# Nanobody side chains at the surface of a Microscilla membrane protein

The target is a cytoplasmic membrane protein from Microscilla, or possibly one domain of it.

Target sequence: MVGCAPKTYTSLEEAMKHPEKVESLTLAWERLRVFPEEILQMKNLQRLNLKNNQLRSLPAEIATLQKLERIDLSNNKFKTLPTGVDKLPKLERLQLMRNPIPKELRAAILKKLPNTAVNF

Starting nanobody, numbered sequentially along the chain: QVQLQESGGGLVQAGGSLRLSCAASGSISSNYVMGWYRQAPGKEREQVAGIKGDGTAQYADSVKGRFTISRDNDTVYLQMNSLKPEDTAVYYCAAEDIALMYAFGDNRYWGQGTQVTVSS

Here is the predicted structure of the unmutated complex.
């Protein structure tokens, strides 16, 4: 009956009420310095927006989120390919714009992500 | 569709103040972050400040304590005090729907830019 787009959660508090129901989460513009580990409980997460934070790394356990299709990490502090994203089997899109990733690393990153559209 | 109109730029002596404003035409939901970016000659465009619909604000370290962002629905303001020559740049208003994740690339709406020049 209802063909609505999945709800995008905009707060961790609301998302954590039923983490299995969360398919889309944005914590953009939250001044995060460390990845919120609670996100790892959202096993059905498909879309994760962490744009405009101060993140330097992802936990290796990000790879357990097997349904992730789109991750936005633009405007963070990553210096290399974030840990674990190359092990995400359904990752279609990864945004890394405006991170301090040296240009000479871009080809190697693309080689590790042959099935992912990566934007630098 | 959203169009952004900046105003308030100009020439000012070091130590002076300017107030930038940016009005959005079109529909802006509470999921939009509005903000200011700047680009000095030969440098990459960098975030200056952003503000969510709930009033949560974020600032670049280089402007904290001197600049204040505020928002009245579809209009965003940047009060710039204690201006320094290194604040000289073209300042761009931007608006982005942080709940929207399906599009790839830069999904921000941008203004045309307004020049701020700080003389010593």
């Amino acid at each position: 009956m209802v063909g609505c787009a999945p709800k995008t959660y905009t707060s961790l508090e609301e998302a954590m009420k039923h983490p299995e129901k969360v398919e889309s989460l944005t914590l953009a513009w939250e001044r995060l310095r460390v990845f919120p580990e609670e996100i790892l409980q959202m096993k059905n997460l498909q879309r994760l927006n962490l744009k405009n934070n101060q993140l330097r790394s992802l936990p290796a356990e990000i790879a357990t989120l097997q349904k992730l299709e789109r991750i936005d990490l633009s405007n963070n502090k990553f210096k290399t390919l974030p840990t674990g994203v190359d092990k995400l089997p359904k990752l279609e899109r990864l945004q890394l714009m405006r991170n301090p990733i040296p240009k000479e690393l871009r080809a190697a990153i693309l080689k590790k992500l042959p099935n992912t559209a990566v934007n630098f | 569709q959203v169009q952004l109109q900046e105003s308030g730029g100009g020439l000012v002596q070091a130590g002076g103040s300017l107030r930038l404003s940016c009005a959005a035409s079109g529909s802006i939901s509470s999921n939009y972050v509005m903000g200011w970016y700047r680009q000095a000659p030969g440098k990459e465009r960098e975030q200056v400040a952003g503000i969510k619909g709930d009033g949560t604000a974020q600032y670049a370290d280089s402007v904290k304590g001197r600049f204040t962002i505020s928002r009245d629905n579809d209009t965003v303001y940047l009060q710039m005090n204690s201006l320094k020559p290194e604040d000289t740049a073209v300042y761009y208003c931007a608006a982005e729907d942080i709940a929207l994740m399906y599009a790839f690339g830069d999904n921000r709406y941008w203004g045309q830019g307004t020049q701020v020049t700080v003389s010593s």

Every structure and binding outcome here comes from computation, and none from experiment.

## CDR3 and CDR1

The first variant makes two replacements in the binder's CDR3, Y102R and G105Y. Y102 has a backbone hydrogen bond to target R70, while G105 only grazes target Q95, M97 and N119. Predicted binding holds steady against the starting design, which remains the incumbent, or best design so far. R102 merely brushes target R70, and Y105 finds no lasting partner, so the added bulk appears to go unused.

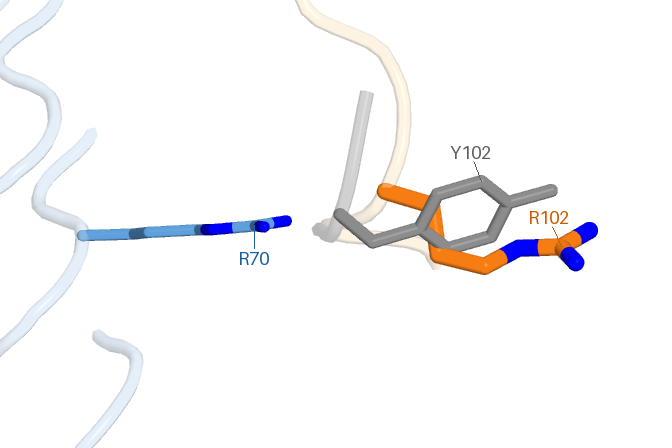
Y102R beside target R70, with the old side chain in gray, the new one in orange and target residues in blue. Throughout, dashed lines are the polar contacts of just the one model drawn; the description keeps to bonds found in a majority of the models.

V33I enlarges a CDR1 residue that rests against target W29, and D106N neutralizes a CDR3 residue with no stable contact. For this variant, predicted affinity falls relative to the incumbent. No reliable complex emerges, so its contacts cannot be read. Isoleucine may fit poorly against the tryptophan, but the lost charge could also matter.

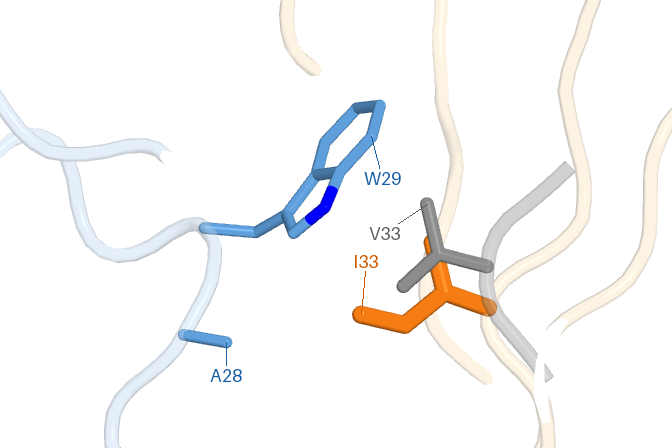
V33I with target A28 and W29.

F104E and N107Y both alter CDR3. F104 lies against target R93, Q95, A117 and N119, whereas N107 has no regular partner. Predicted affinity after these replacements is improved, and both are carried forward. Neither new residue holds a steady contact. Elsewhere, binder M101 gains packing against target I71 and D72, while Y102 loses its bond to target R70. The loop may settle differently, although the contacts do not clearly explain the gain.

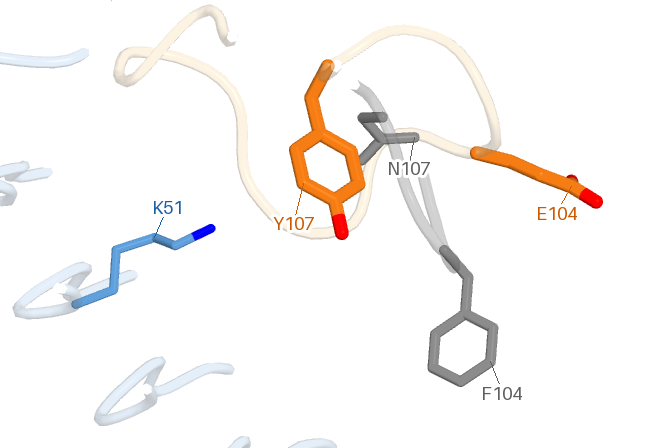
F104E and N107Y in superimposed binders, with target K51.

## CDR2 and the contacts near target T8 and T10

K52V and Q58Y change two CDR2 residues that lean on target W29. K52 also forms a salt bridge with target E30, while Q58 touches target R31 and hydrogen-bonds to the backbone of target N52. Set against the incumbent, the variant is predicted to bind far more weakly, and no dependable complex is modelled. Valine cannot form the salt bridge, and tyrosine is unlikely to reproduce glutamine's bond, so either loss could be responsible.

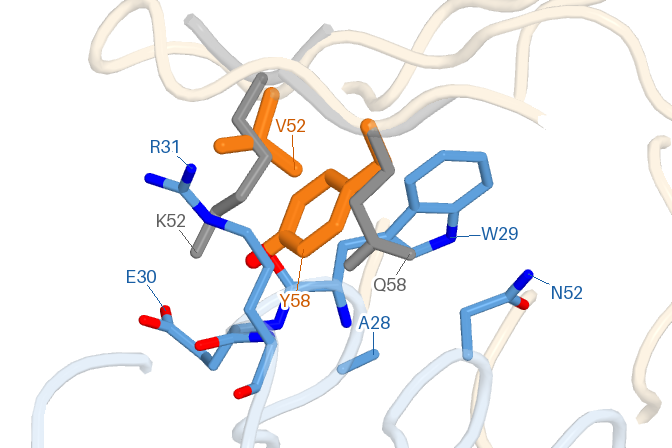
Q58Y and K52V, overlaid with target A28, W29, E30, R31 and N52.

Next come M34L, at a CDR1 position with no steady target contact, and A99T, where CDR3 touches target T8 and makes a backbone hydrogen bond to it. Computed binding improves over the incumbent, and both replacements stay. T99 keeps the same interactions, and L34 still has no partner. Threonine might fill the space better, or leucine might support the fold, but the contacts leave the gain unexplained.

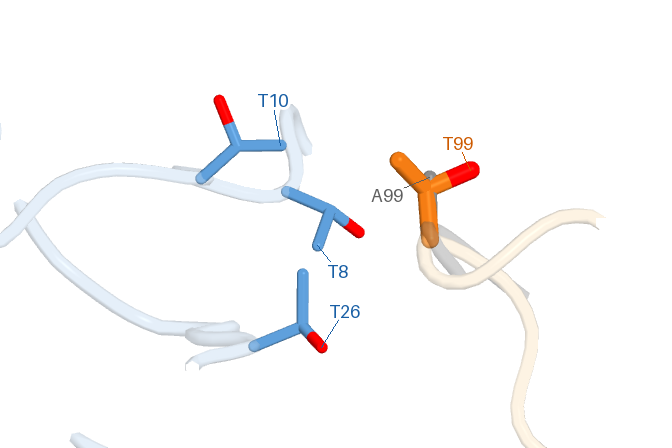
A99T with target T8, T10 and T26.

N31L and Y102E replace lightly engaged residues: binder N31 skims target T10, and Y102 now skims target K51 and Q95. The variant's predicted affinity stays level, so the incumbent stands. Yet L31 settles against target T10, and binder L100 gains a backbone bond to target N49. E102 touches target K51 and M97, hydrogen-bonds to D72 and S74, and forms a salt bridge with R98. It also sits near the negative charge of target D72, which may offset these additions.

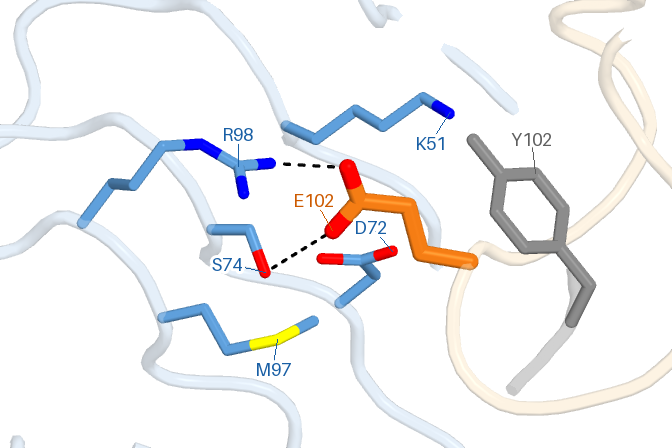
Y102E with target K51, D72, S74, M97 and R98.

## CDR3 near target R93, Q95 and K51

T99S removes a methyl group from the residue against target T8, and E104Y puts a ring where glutamate has no steady contact. Modelled affinity after the pair is reduced. S99 retains the packing and the backbone bond, while Y104 finds no partner. The contacts offer no explanation, though the methyl group or the negative charge may contribute in less direct ways.

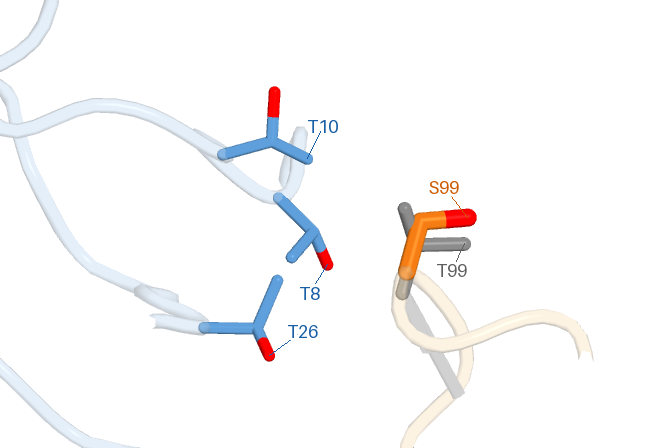
T99S with target T8, T10 and T26.

T56I changes a CDR2 residue resting on target R31, and E104W gives the unengaged glutamate's position a larger ring. Compared with the incumbent, predicted binding is inferior. W104 reaches target R93 and Q95, but I56 gives up target R31 and only grazes W29 and E30. The new aromatic packing seems insufficient to make up for the lost contact, the lost charge, or both.

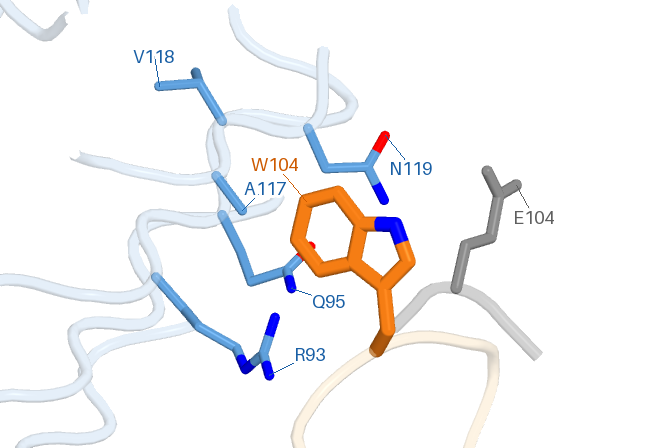
E104W in superimposed binders, with target R93, Q95, A117, V118 and N119.

N31S shortens the CDR1 residue that brushes target T10, and R108N removes a positive CDR3 charge near target K51. Predicted binding holds steady, and the incumbent is retained. Neither new residue has a stable contact, though binder D106 gains a salt bridge with target R98. The like-charge pairing that disappears may have cost little, as is common for flexible side chains exposed to water.

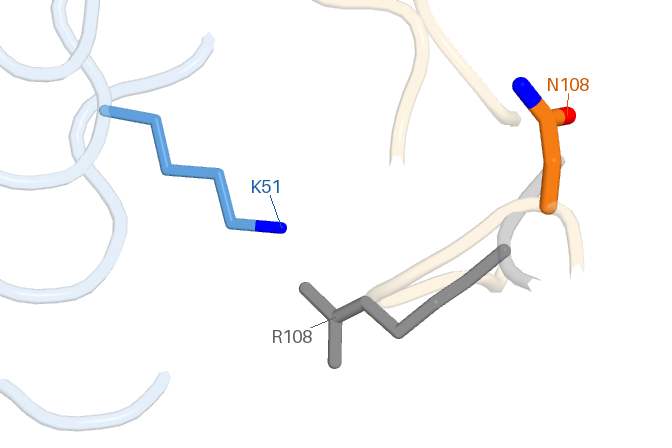
R108N with target K51.

## The target surface from T26 to R31

This variant combines K52R, T56K, Y102W and R108S. In the incumbent, K52 engages target W29 and E30, T56 touches R31, Y102 skims K51 and Q95, and R108 sits near K51. Expected affinity falls. R52 keeps lysine's interactions and adds a bond to the backbone of target A28, while S108 has no partner. K56 forms a salt bridge with target E30 but approaches the positive R31. W102 covers target R70, I71, D72 and Q95, as binder M101 loses I71 and D72. Repulsion and competition for the same surface are both plausible costs.

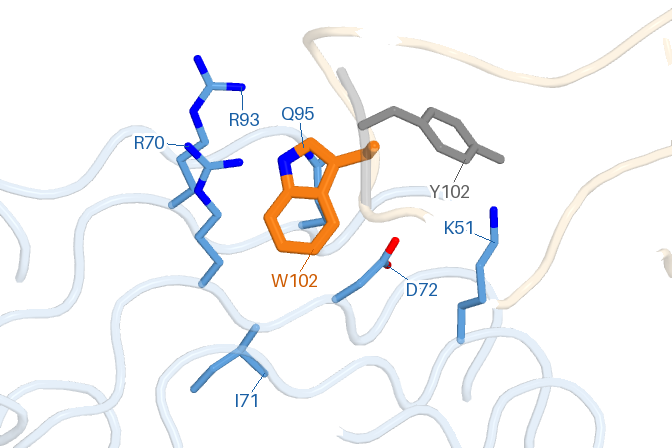
Y102W with target K51, R70, I71, D72, R93 and Q95.

I98D and Y102R introduce charges into CDR3. I98 lies against target A28 and makes backbone hydrogen bonds to target T26 and N49, whereas Y102 touches the target only lightly. Predicted affinity after these replacements is sharply reduced, with no credible bound arrangement. Because Y102R was tolerated in an earlier pairing, suspicion falls on I98D. Burying aspartate at a nonpolar contact would be costly and could disturb the backbone bonds.

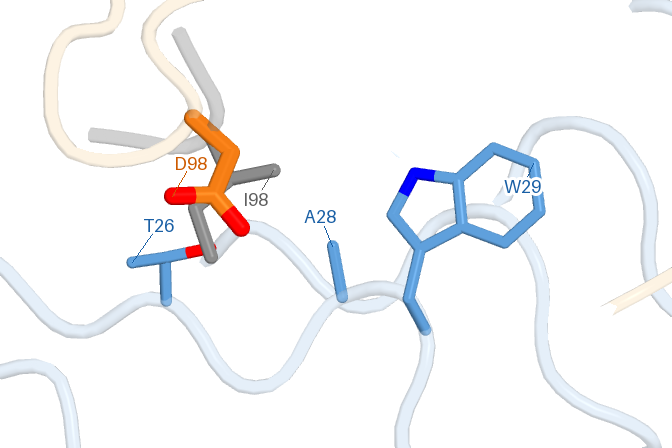
I98D with target T26, A28 and W29.

V33A shrinks the binder's contact with target W29, and T56Y enlarges its contact with target R31. Against the incumbent, computed binding proves weaker. A33 still touches the tryptophan, presumably over less area. Y56 leaves target R31 and only brushes W29 and E30. Looser packing at either position could account for the decline.

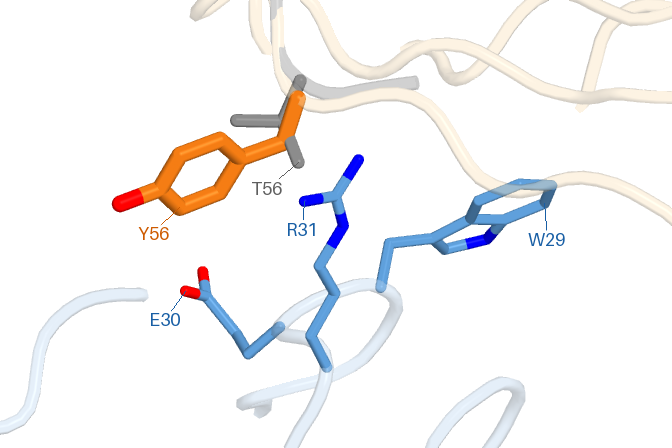
T56Y with target W29, E30 and R31.

## The target strands around R47 and R70

D54S and T56L alter CDR2, while L100I and M101F alter CDR3. D54 has no steady partner, T56 rests on target R31, and L100 grazes target N49. M101 spans target R47, L48, N49, R70, I71 and D72. Predicted binding improves, and all four replacements enter the incumbent.

S54 and I100 make no lasting contact. L56 lies along both target E30 and R31, and F101 concentrates on target R47, L48 and N49. In this design, binder E104 also forms salt bridges with target R47 and R70. Better nonpolar fit and these charge pairs may all help, but no single replacement can take the credit.

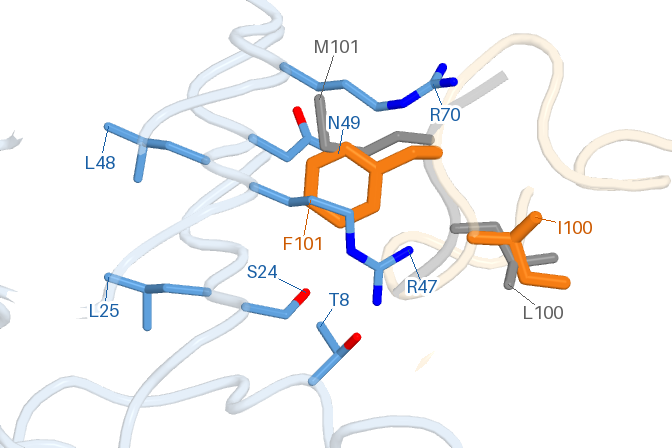
M101F and L100I with target T8, S24, L25, R47, L48, N49 and R70.

I51V, L56E, F101I and Y102K follow. I51 has no stable target contact, L56 and F101 sit as just described, and Y102 now rests on target Q95. For this variant, predicted affinity falls steeply. V51 remains unengaged, and E56 pairs with target R31 but lies near the negative E30. I101 keeps the ring's partners and adds a backbone bond to target R70, while K102 only skims target R70, R93 and Q95. Binder K52 loses the incumbent's bond to the backbone of target A28. Charge at 56 may be awkward, since either sign meets a like-charged neighbour.

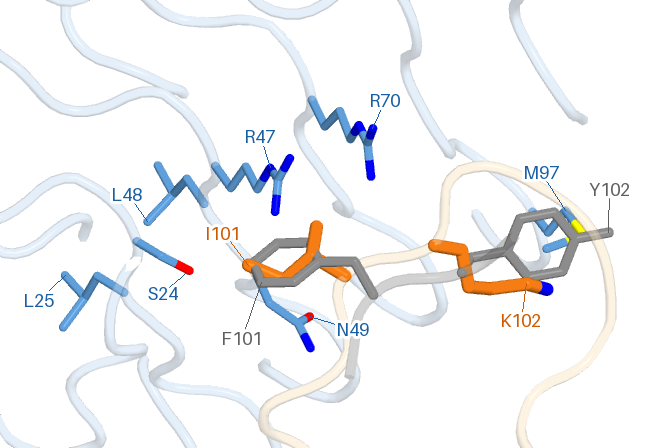
F101I and Y102K with target S24, L25, R47, L48, N49, R70 and M97.

I51D and A57E add acids to CDR2, where I51 has no target partner and A57 brushes target R31. They come with F101Y, against target R47, L48 and N49, and E104F, at the salt bridges to target R47 and R70. Modelled affinity is greatly reduced, and no trustworthy complex forms. Phenylalanine cannot keep those bridges, and aspartate at 51, a position usually buried in nanobodies, may unsettle the fold. The causes cannot be separated.

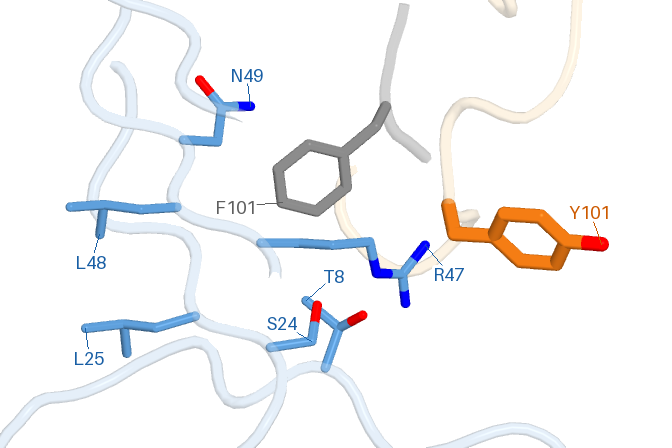
F101Y, overlaid with target T8, S24, L25, R47, L48 and N49.

Y102R and E104W replace the tyrosine on target Q95 and the glutamate paired with target R47 and R70. Relative to the incumbent, predicted binding is inferior. R102 only grazes target R70 and Q95, and W104 lies against target Q95, A117, V118 and N119. Binder R108 no longer sits near target K51. Trading salt bridges for ring packing is a likely cost, and another positive charge may not suit this arginine-rich surface.

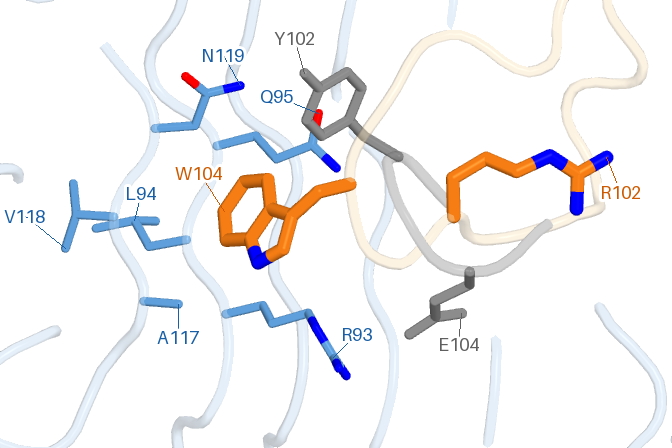
E104W and Y102R in superimposed binders, with target R93, L94, Q95, A117, V118 and N119.

L56I rearranges the branching of the side chain against target E30 and R31, and Y102F removes the hydroxyl from the ring on target Q95. Predicted binding deteriorates versus the incumbent. I56 keeps target R31 but loses E30, while F102 spreads across target R70, I71, D72, R93 and Q95. Leucine's shape may suit position 56 better, or the repositioned ring may fit less well despite its broader contact.

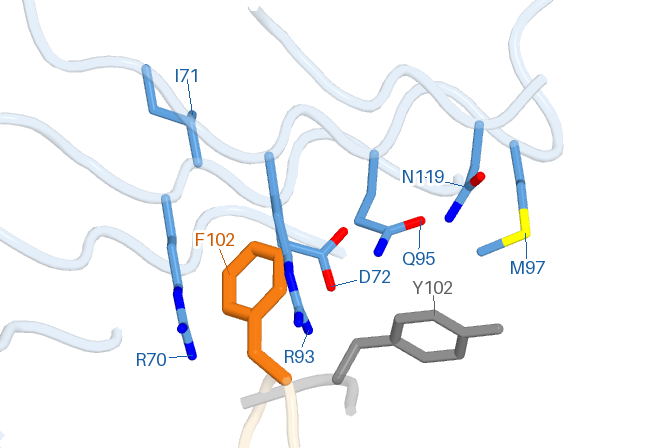
Y102F with target R70, I71, D72, R93, Q95, M97 and N119.

## What this target wants from a binder

The best design carries M34L, D54S, T56L, A99T, L100I, M101F, F104E and N107Y. It is predicted to bind far better than the starting nanobody, with a confidently modelled interface.

Final sequence: QVQLQESGGGLVQAGGSLRLSCAASGSISSNYVLGWYRQAPGKEREQVAGIKGSGLAQYADSVKGRFTISRDNDTVYLQMNSLKPEDTAVYYCAAEDITIFYAEGDYRYWGQGTQVTVSS

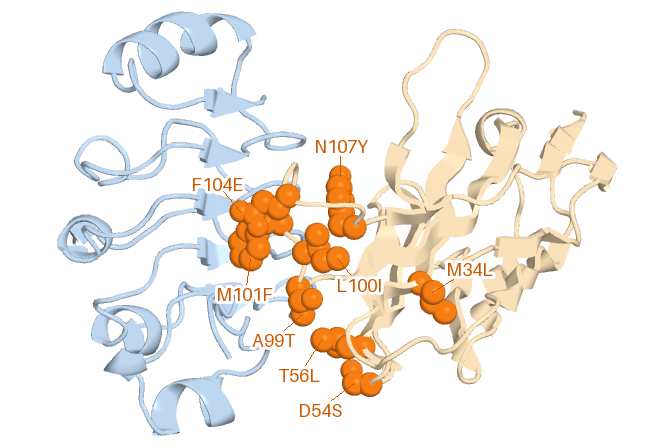
The whole final complex, with the target in pale blue, the binder in pale orange and side chains that differ from the start as orange spheres.

The predictions favor surrounding target W29 with binder V33, Q47, K52 and Q58. This group supplies a compact nonpolar contact, a positive charge for target E30, and hydrogen bonds to target A28 and N52. Beside it, uncharged leucine is the preferred residue at 56, lying along target E30 and R31.

In CDR3, the predictions favor nonpolar I98 with its backbone bonds to target T26 and N49, threonine at 99 against target T8, and phenylalanine at 101 against target R47, L48 and N49. Acidic side chains suit the nearby positive charges, with binder E96 pairing with target K51, and E104 with target R47 and R70. No variant improves on the incumbent while replacing Y102.

Because replacements always come in groups, these preferences remain inferences. The predictions argue against resizing V33, removing the polar groups at 52 and 58, placing a charge at 56 or 98, and returning a ring to 104. They also caution against judging a side chain by how much it touches, since broader contact repeatedly comes without better predicted binding.